A binder for this glycoside hydrolase family 108 protein, from Alphaproteobacteria, faces a chemically mixed site. Its helices expose leucines and a valine among arginine, lysines and small polar side chains. The problem is to cover the oily groups without stranding the polar ones.

The target sequence is: MTDDEILDRVLLYEGGYVNHANDKGGATNFGVTAATLGAWRNLGRKATSDEVRDMSRSEAIAIYKDRYITQPGFGVITDGNLKMIVIDCAVLYGPRRATIWLQTALGVSADGAIGNQTTTALAKADPKIVGRSILSQRVKRIHARVAEDPTQAVFLKGWLNRANDLLKYAA

The starting design, a 77-residue minibinder, is: MNELEKYLLFIVEFILKAADYFEKGDRNAGSKFFDLFLELFETYSKAYKSGSKEDFEEFKKKFEKIEKEFKELEKSL

Structure prediction before any mutation:
């Protein structure tokens, strides 16, 4: 899978333009907020709801590439299936958490920043096994959250359903 | 369907075992437990989506088979 194909799958879950008449701060398109678009375009302000609505899909992909691939350093991941798993984790749980899960799966120091130790281990690893480890850690985190607060049990199925598509990439 | 949902917690235990072995650095064992989870979750998801008695009975049959395979794998490690 190419980076564009990965991001197309991620954007599928984020949906299109949303702006409720009563929520002026909440306009989003492709999951990109007015604040994010304003910063991306260097406007010195939030983007307007019209600017968010008119944002092209290709600009949204460029924002996601920067935020969830370039800045975290995930460009070093060459296996498309593993990269899909890591980027999905980064979008839902943040790039730092996704990096920690990757580093734990690789058996290196899990400091949340990709350096030489991480890239060296990644080059030697079986990406299928790494992906399985990352997804197992994700479920373990969900389970621990439910154990801390049993009212969260209703959300366990929802969290596992999101992972259902990702399980194909670790098969 | 309430019966099916209580099995979800048992299914989660299979992938938690995979997580434990991955954390120990035994990646082959982790992947074998992950394979058992994948097989079981496939039939769970089918039964959940259809809501049918046939799919639920097929899930229960698979669960019993996979539970036995899980226990045998634990003994072998």
């Amino acid at each position: 899978m190419t980076d564009d194909e990965i991001l197309d799958r991620v954007l599928l879950y984020e949906g299109g333009y949303v702006n409720h008449a009563n929520d002026k701060g909440g306009a989003t398109n492709f999951g990109v907020t007015a604040a994010t678009l304003g910063a991306w375009r260097n406007l010195g302000r939030k983007a307007t709801s019209d600017e968010v609505r008119d944002m092209s899909r290709s600009e949204a992909i460029a924002i996601y590439k920067d935020r969830y691939i370039t800045q975290p350093g995930f460009g070093v991941i060459t296996d498309g299936n593993l990269k899909m798993i890591v980027i999905d984790c980064a979008v839902l749980y943040g790039p730092r958490r996704a990096t920690i899960w990757l580093q734990t799966a690789l058996g290196v120091s899990a400091d949340g920043a990709i350096g030489n130790q991480t890239t060296t281990a990644l080059a030697k690893a079986d990406p299928k096994i790494v992906g399985r480890s990352i997804l197992s850690q994700r479920v373990k985190r969900i389970h621990a959250r439910v154990a801390e607060d049993p009212t969260q049990a209703v959300f366990l199925k929802g969290w596992l359903n999101r992972a259902n598509d990702l399980l194909k990439y670790a098969a | 369907m309430n019966e099916l949902e209580k099995y979800l917690l048992f299914i989660v235990e299979f992938i938690l075992k995979a997580a434990d072995y991955f954390e120990k650095g035994d990646r082959n064992a982790g992947s074998k437990f992950f394979d058992l989870f994948l097989e079981l979750f496939e039939t769970y998801s089918k039964a959940y989506k259809s809501g049918s008695k046939e799919d639920f009975e097929e899930f229960k049959k698979k669960f019993e088979k996979i539970e036995k395979e899980f226990k045998e794998l634990e003994k072998s490690l």

All structures and binding changes here are computational predictions, not experimental observations. Mutations are always in the binder, and residues numbered above 100 belong to the target. Each variant is made from, and compared with, the running best.

## Positions 31 and 48

What happens when helix 2 changes serine 31 to asparagine and tyrosine 48 to aspartate?

Result: The pair is predicted to boost binding. Asn31 keeps the backbone hydrogen bond to the target's Arg132 and adds another hydrogen bond to it. Tyr48 had no stable contact, whereas Asp48 forms a salt bridge with Lys157. Either could explain the gain, and both enter the running best.

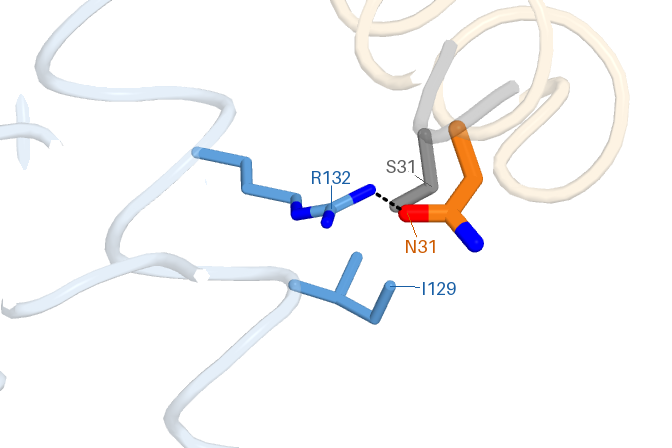
Serine 31 to asparagine near Ile129 and Arg132, with the old side chain gray, the new one orange and target residues blue. Dashes in these pictures mark polar contacts in a single prediction; the discussion ignores those that don't recur across predictions.

## Positions 8, 31 and 38

What about leucine 8 to aspartate, asparagine 31 to tyrosine and leucine 38 to phenylalanine?

Result: This is a far poorer predicted binder, with no reliable placement on the target. Leu8, in helix 1, lay against Lys157 and Leu160, and Leu38 against Leu167. Putting a charge beside Leu160 may be costly, as may disturbing Asn31's hydrogen bonds.

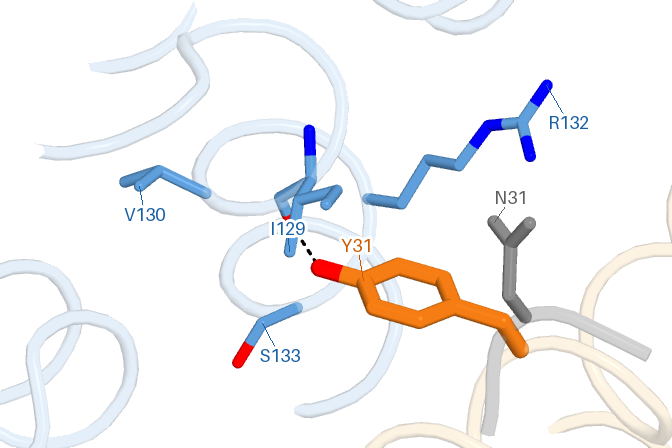
Asparagine 31 to tyrosine near Ile129, Arg132 and Ser133.

## Positions 34 and 41

How does helix 2 fare with phenylalanine 34 to methionine and phenylalanine 41 to glutamine?

Result: The pair is predicted to diminish binding sharply, leaving the complex uncertain. Both rings touched Leu167, with Phe34 also meeting Arg132 and Phe41 meeting Asn164. Flexible replacements may cover this surface less well.

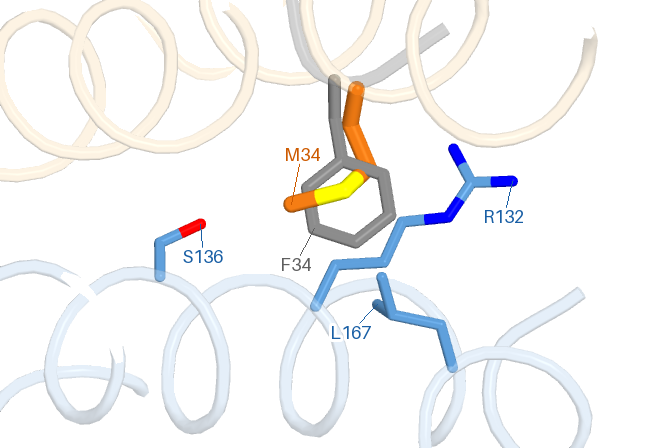
Phenylalanine 34 to methionine near Arg132, Ser136 and Leu167.

## Positions 19, 35 and 38

What follows from alanine 19 to leucine, aspartate 35 to glutamate and leucine 38 to phenylalanine?

Result: The variant is a much poorer predicted binder, without a trustworthy binding arrangement. Ala19 faced Ser136, Asp35 paired with Arg132, and Leu38 touched Leu167. Phe38 now appears in two such variants, hinting at crowding without proving it.

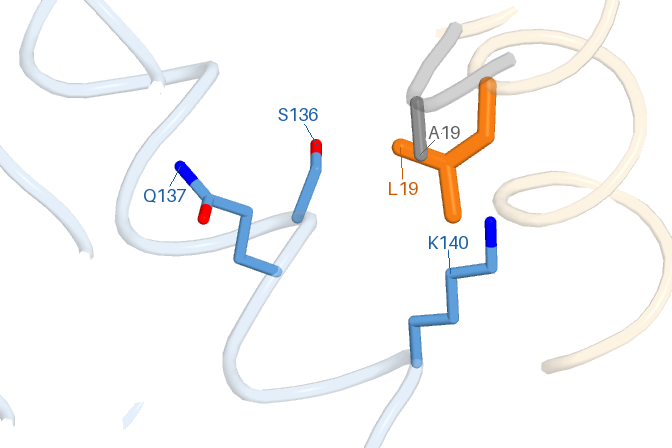
Alanine 19 to leucine near Ser136, Gln137 and Lys140.

## Position 37

What does phenylalanine 37 to leucine do alone?

Result: It is predicted to diminish binding greatly. Phe37 rested against Leu167, but Leu37 makes no lasting contact, and the binder's Leu9 also loses Leu156. Both side chains are hydrophobic, so the ring's reach and shape probably matter.

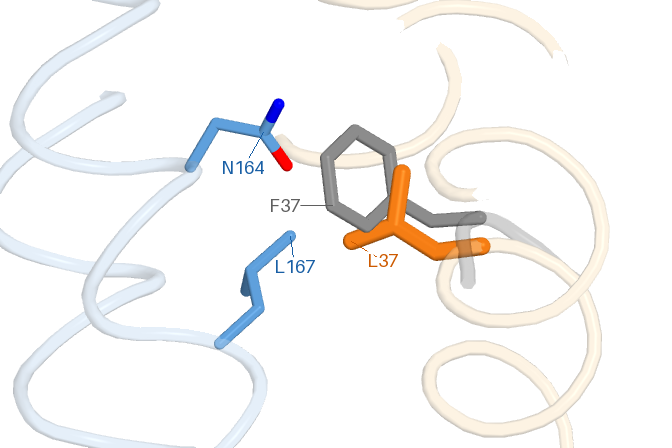
Phenylalanine 37 to leucine near Asn164 and Leu167.

## Positions 8 and 31

How do leucine 8 to tryptophan and asparagine 31 to isoleucine compare?

Result: They give a far poorer predicted binder that cannot be placed with confidence. Tryptophan may be too bulky beside Lys157 and Leu160, and isoleucine's side chain cannot hydrogen bond to Arg132.

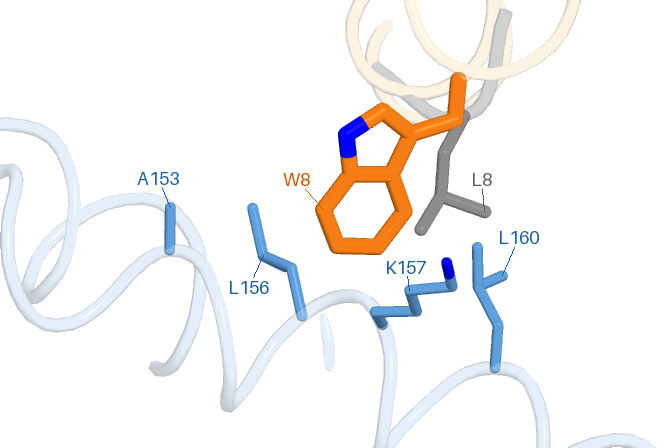
Leucine 8 to tryptophan near Leu156, Lys157 and Leu160.

## Position 37 again

What is the effect of phenylalanine 37 to tyrosine?

Result: This mutation is predicted to boost binding. The ring still meets Leu167, and now also touches and hydrogen bonds to Asn164. Tyrosine seems suited to a spot where oily and polar groups adjoin, and it joins the running best.

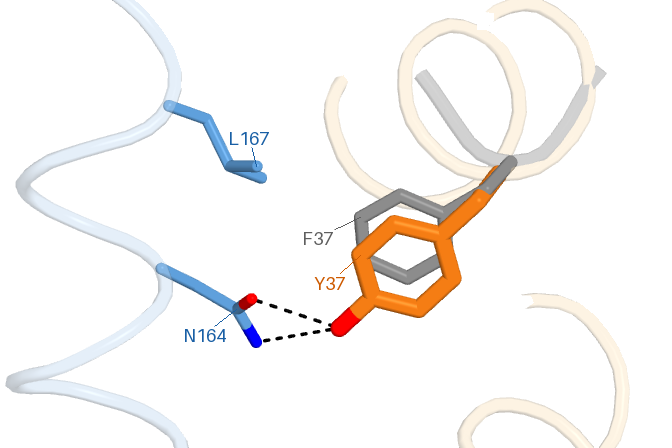
Phenylalanine 37 to tyrosine near Asn164 and Leu167.

## Positions 34 and 37

What comes of phenylalanine 34 to glutamine with tyrosine 37 to phenylalanine?

Result: This is a much poorer predicted binder, and its position is unresolved. Phe37 gives up the hydrogen bond to Asn164, but it only restores an earlier design that did form a modelled interface. That points to Gln34, probably a poor substitute for the ring between Arg132 and Leu167.

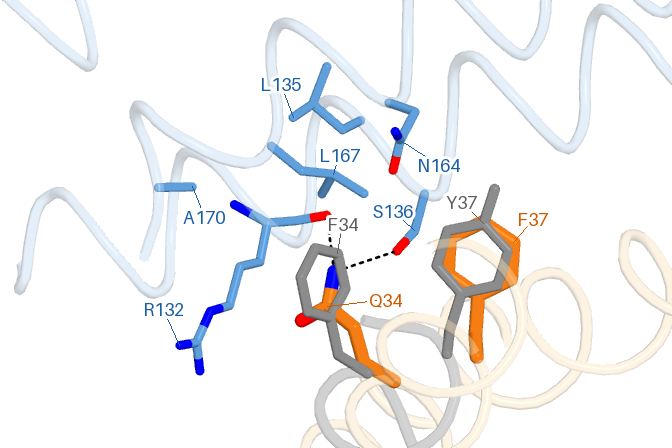
Phenylalanine 34 to glutamine and tyrosine 37 to phenylalanine near Arg132, Asn164 and Leu167.

## Another pairing at 34 and 37

And phenylalanine 34 to tyrosine with tyrosine 37 to leucine?

Result: These are predicted to diminish binding heavily, with no dependable model of the complex. Leu37 cannot hydrogen bond to Asn164 and was already costly alone, so this says little about Tyr34.

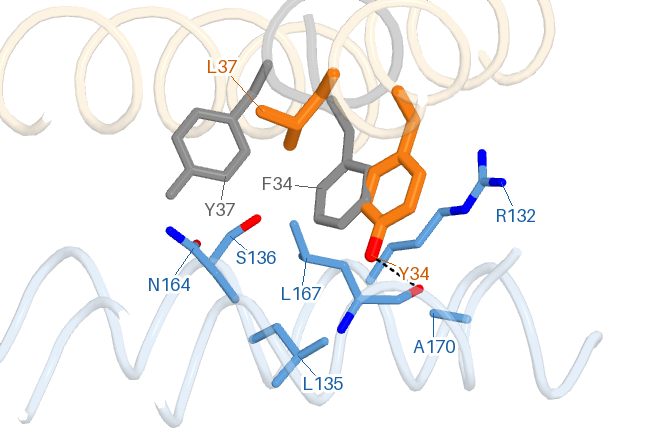
Phenylalanine 34 to tyrosine and tyrosine 37 to leucine near Arg132, Asn164 and Leu167.

## Position 5

How does helix 1 respond to glutamate 5 to isoleucine?

Result: The variant is a poorer predicted binder. Both side chains touch Lys157, but only glutamate forms a salt bridge, so the charge appears to matter.

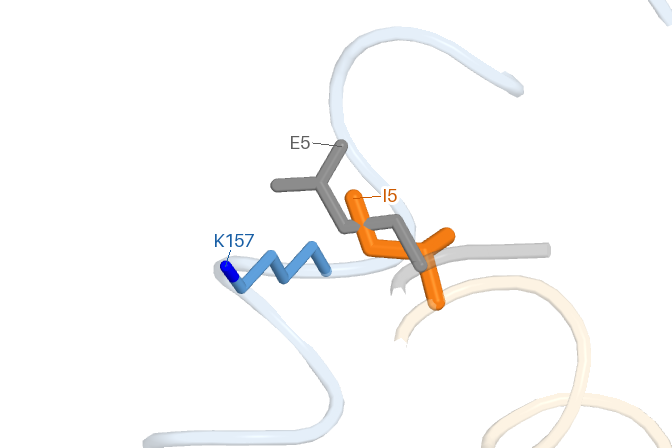
Glutamate 5 to isoleucine near Lys157.

## Positions 12, 27 and 38

What do valine 12 to isoleucine, arginine 27 to asparagine and leucine 38 to alanine bring?

Result: They make a better predicted binder. Ile12 keeps Val139, His143 and Leu160 and also reaches Leu156, perhaps filling this largely oily patch more fully. Asn27 touches Ile129 as arginine did, while Ala38 loses Ala171 and only grazes Leu167. No single mutation can be credited, and all three carry forward.

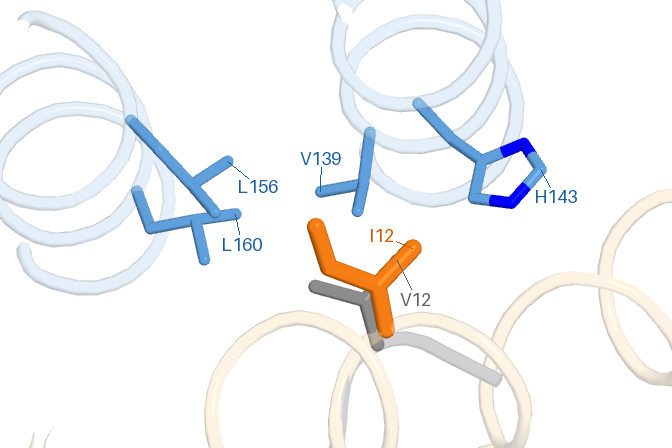
Valine 12 to isoleucine near Val139, His143, Leu156 and Leu160.

## Positions 9, 19 and 41

What happens with leucine 9 to tyrosine, alanine 19 to leucine and phenylalanine 41 to alanine?

Result: The combination is predicted to boost binding and becomes the running best. Tyr9 stays against Leu156, Leu19 adds Gln137 to Ser136 and Lys140, and Ala41 keeps Asn164 but loses Leu160. Elsewhere, Asn31 gains contact with Arg132, while Asp20 loses its salt bridge to Lys140. Leu19 may help by covering more surface, and its earlier poor showing probably reflected its companions or the surrounding sequence.

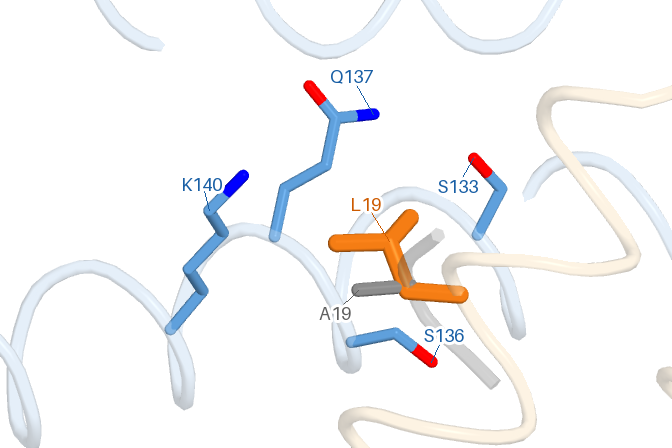
Alanine 19 to leucine near Ser136, Gln137 and Lys140.

## Positions 15, 27 and 41

What about isoleucine 15 to asparagine, asparagine 27 to threonine and alanine 41 to leucine?

Result: This is a far poorer predicted binder. Asn15 adds hydrogen bonds to Ser136, Thr27 keeps Ile129, and Leu41 adds Leu160 and Leu167. Helix 1 contacts also shift, with Ile12 losing Val139 and Leu16 losing His143. Burying a polar amide beside Val139 may cost more than the new bonds repay.

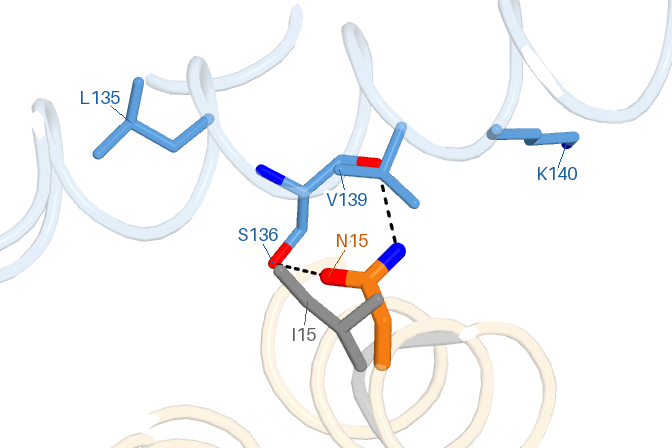
Isoleucine 15 to asparagine near Ser136 and Val139.

## Positions 8, 15 and 35

How does the design take leucine 8 to tyrosine, isoleucine 15 to leucine and aspartate 35 to glutamate?

Result: The trio is predicted to diminish binding substantially. Leu15 and Glu35 keep their predecessors' partners. Tyr8 retains Leu160 but trades Leu156 and Lys157 for a hydrogen bond to Asn164, against which Tyr37 and Ala41 no longer rest. The larger ring may be displacing its neighbors.

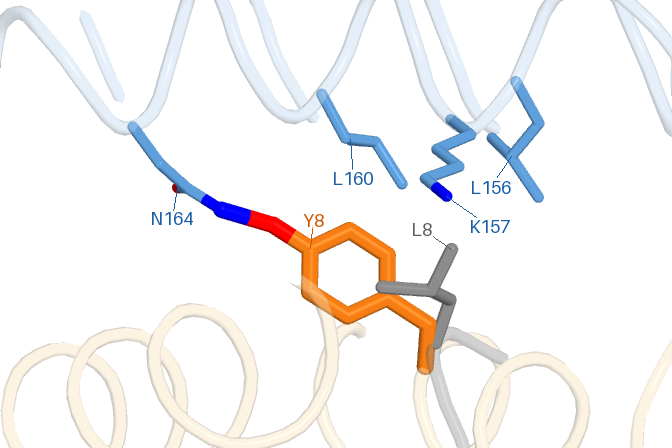
Leucine 8 to tyrosine near Leu156, Lys157, Leu160 and Asn164.

## Positions 19 and 41

What changes with leucine 19 to methionine and alanine 41 to methionine?

Result: The pair yields a poorer predicted binder. Met19 still meets Ser136, Gln137 and Lys140, and Met41 still meets Asn164, so the contacts do not explain the drop.

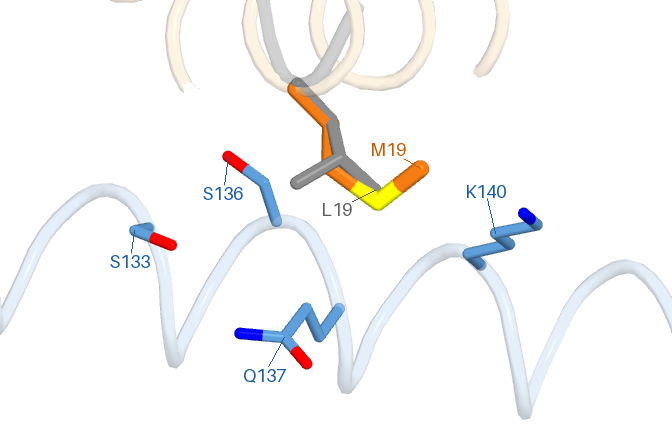
Leucine 19 to methionine near Ser136, Gln137 and Lys140.

## Positions 21 and 71

What of tyrosine 21 to methionine in helix 1 and lysine 71 to glutamate in helix 3?

Result: Predicted binding is essentially unchanged. Neither position engages the target consistently, before or after, and the running best stands.

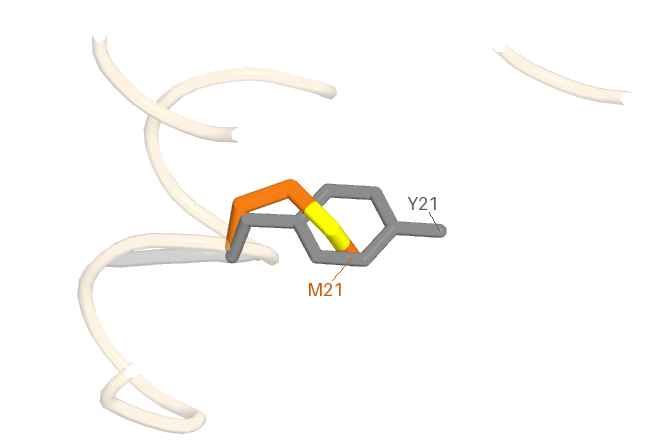
Tyrosine 21 to methionine, with no target residue close enough to draw.

## Positions 37 and 48

What follows from tyrosine 37 to leucine and aspartate 48 to proline?

Result: They are predicted to diminish binding by a wide margin. Leu37 keeps Leu167 but loses Asn164, although the binder's Tyr7 picks up a hydrogen bond there. Pro48 gives up the Lys157 salt bridge and may also distort helix 2.

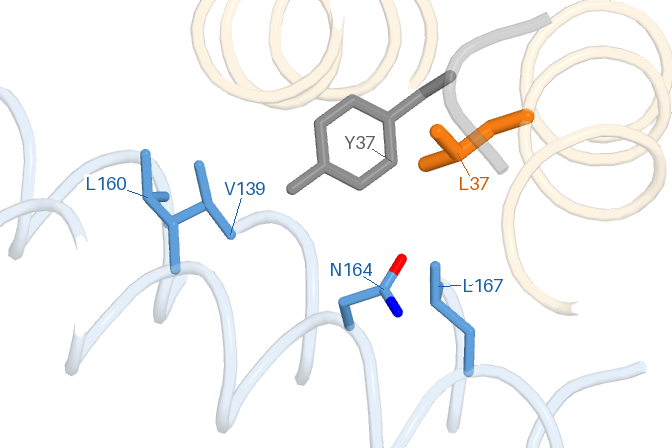
Tyrosine 37 to leucine near Asn164 and Leu167.

## What this target wants

The overall best is the variant that introduced Tyr9, Leu19 and Ala41. It also carries Ile12, Asn27, Asn31, Tyr37, Ala38 and Asp48, and is a far better predicted binder than the start, with a confidently modelled interface.

Its sequence is: MNELEKYLYFIIEFILKALDYFEKGDNNAGNKFFDLYAELAETYSKADKSGSKEDFEEFKKKFEKIEKEFKELEKSL

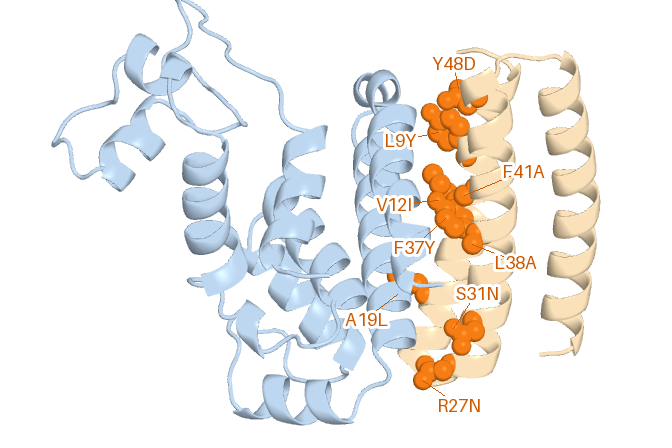
The final complex, with the target pale blue, the binder pale orange and side chains that differ from the start as orange spheres.

On helix 1, the predictions favor aliphatic side chains at 8, 12, 15, 16 and 19, covering the target from Ser136 to His143 and around Leu156 and Leu160, flanked by the rings of Tyr9 and Phe22. On helix 2, they favor Phe34 between Arg132 and Leu167, and Tyr37 bridging Leu167 and Asn164. Alanine suffices at 38 and 41.

The target's positive charges call for polar partners: Glu5 and Asp48 for Lys157, and Asn31 and Asp35 for Arg132.

The predictions argue most directly against leucine at 37, glutamine at 34 and losing the charge at 5. More tentatively, since these came with other mutations, they disfavor charge or large rings at 8, a polar side chain at 15, bulky replacements at 31 and phenylalanine at 38.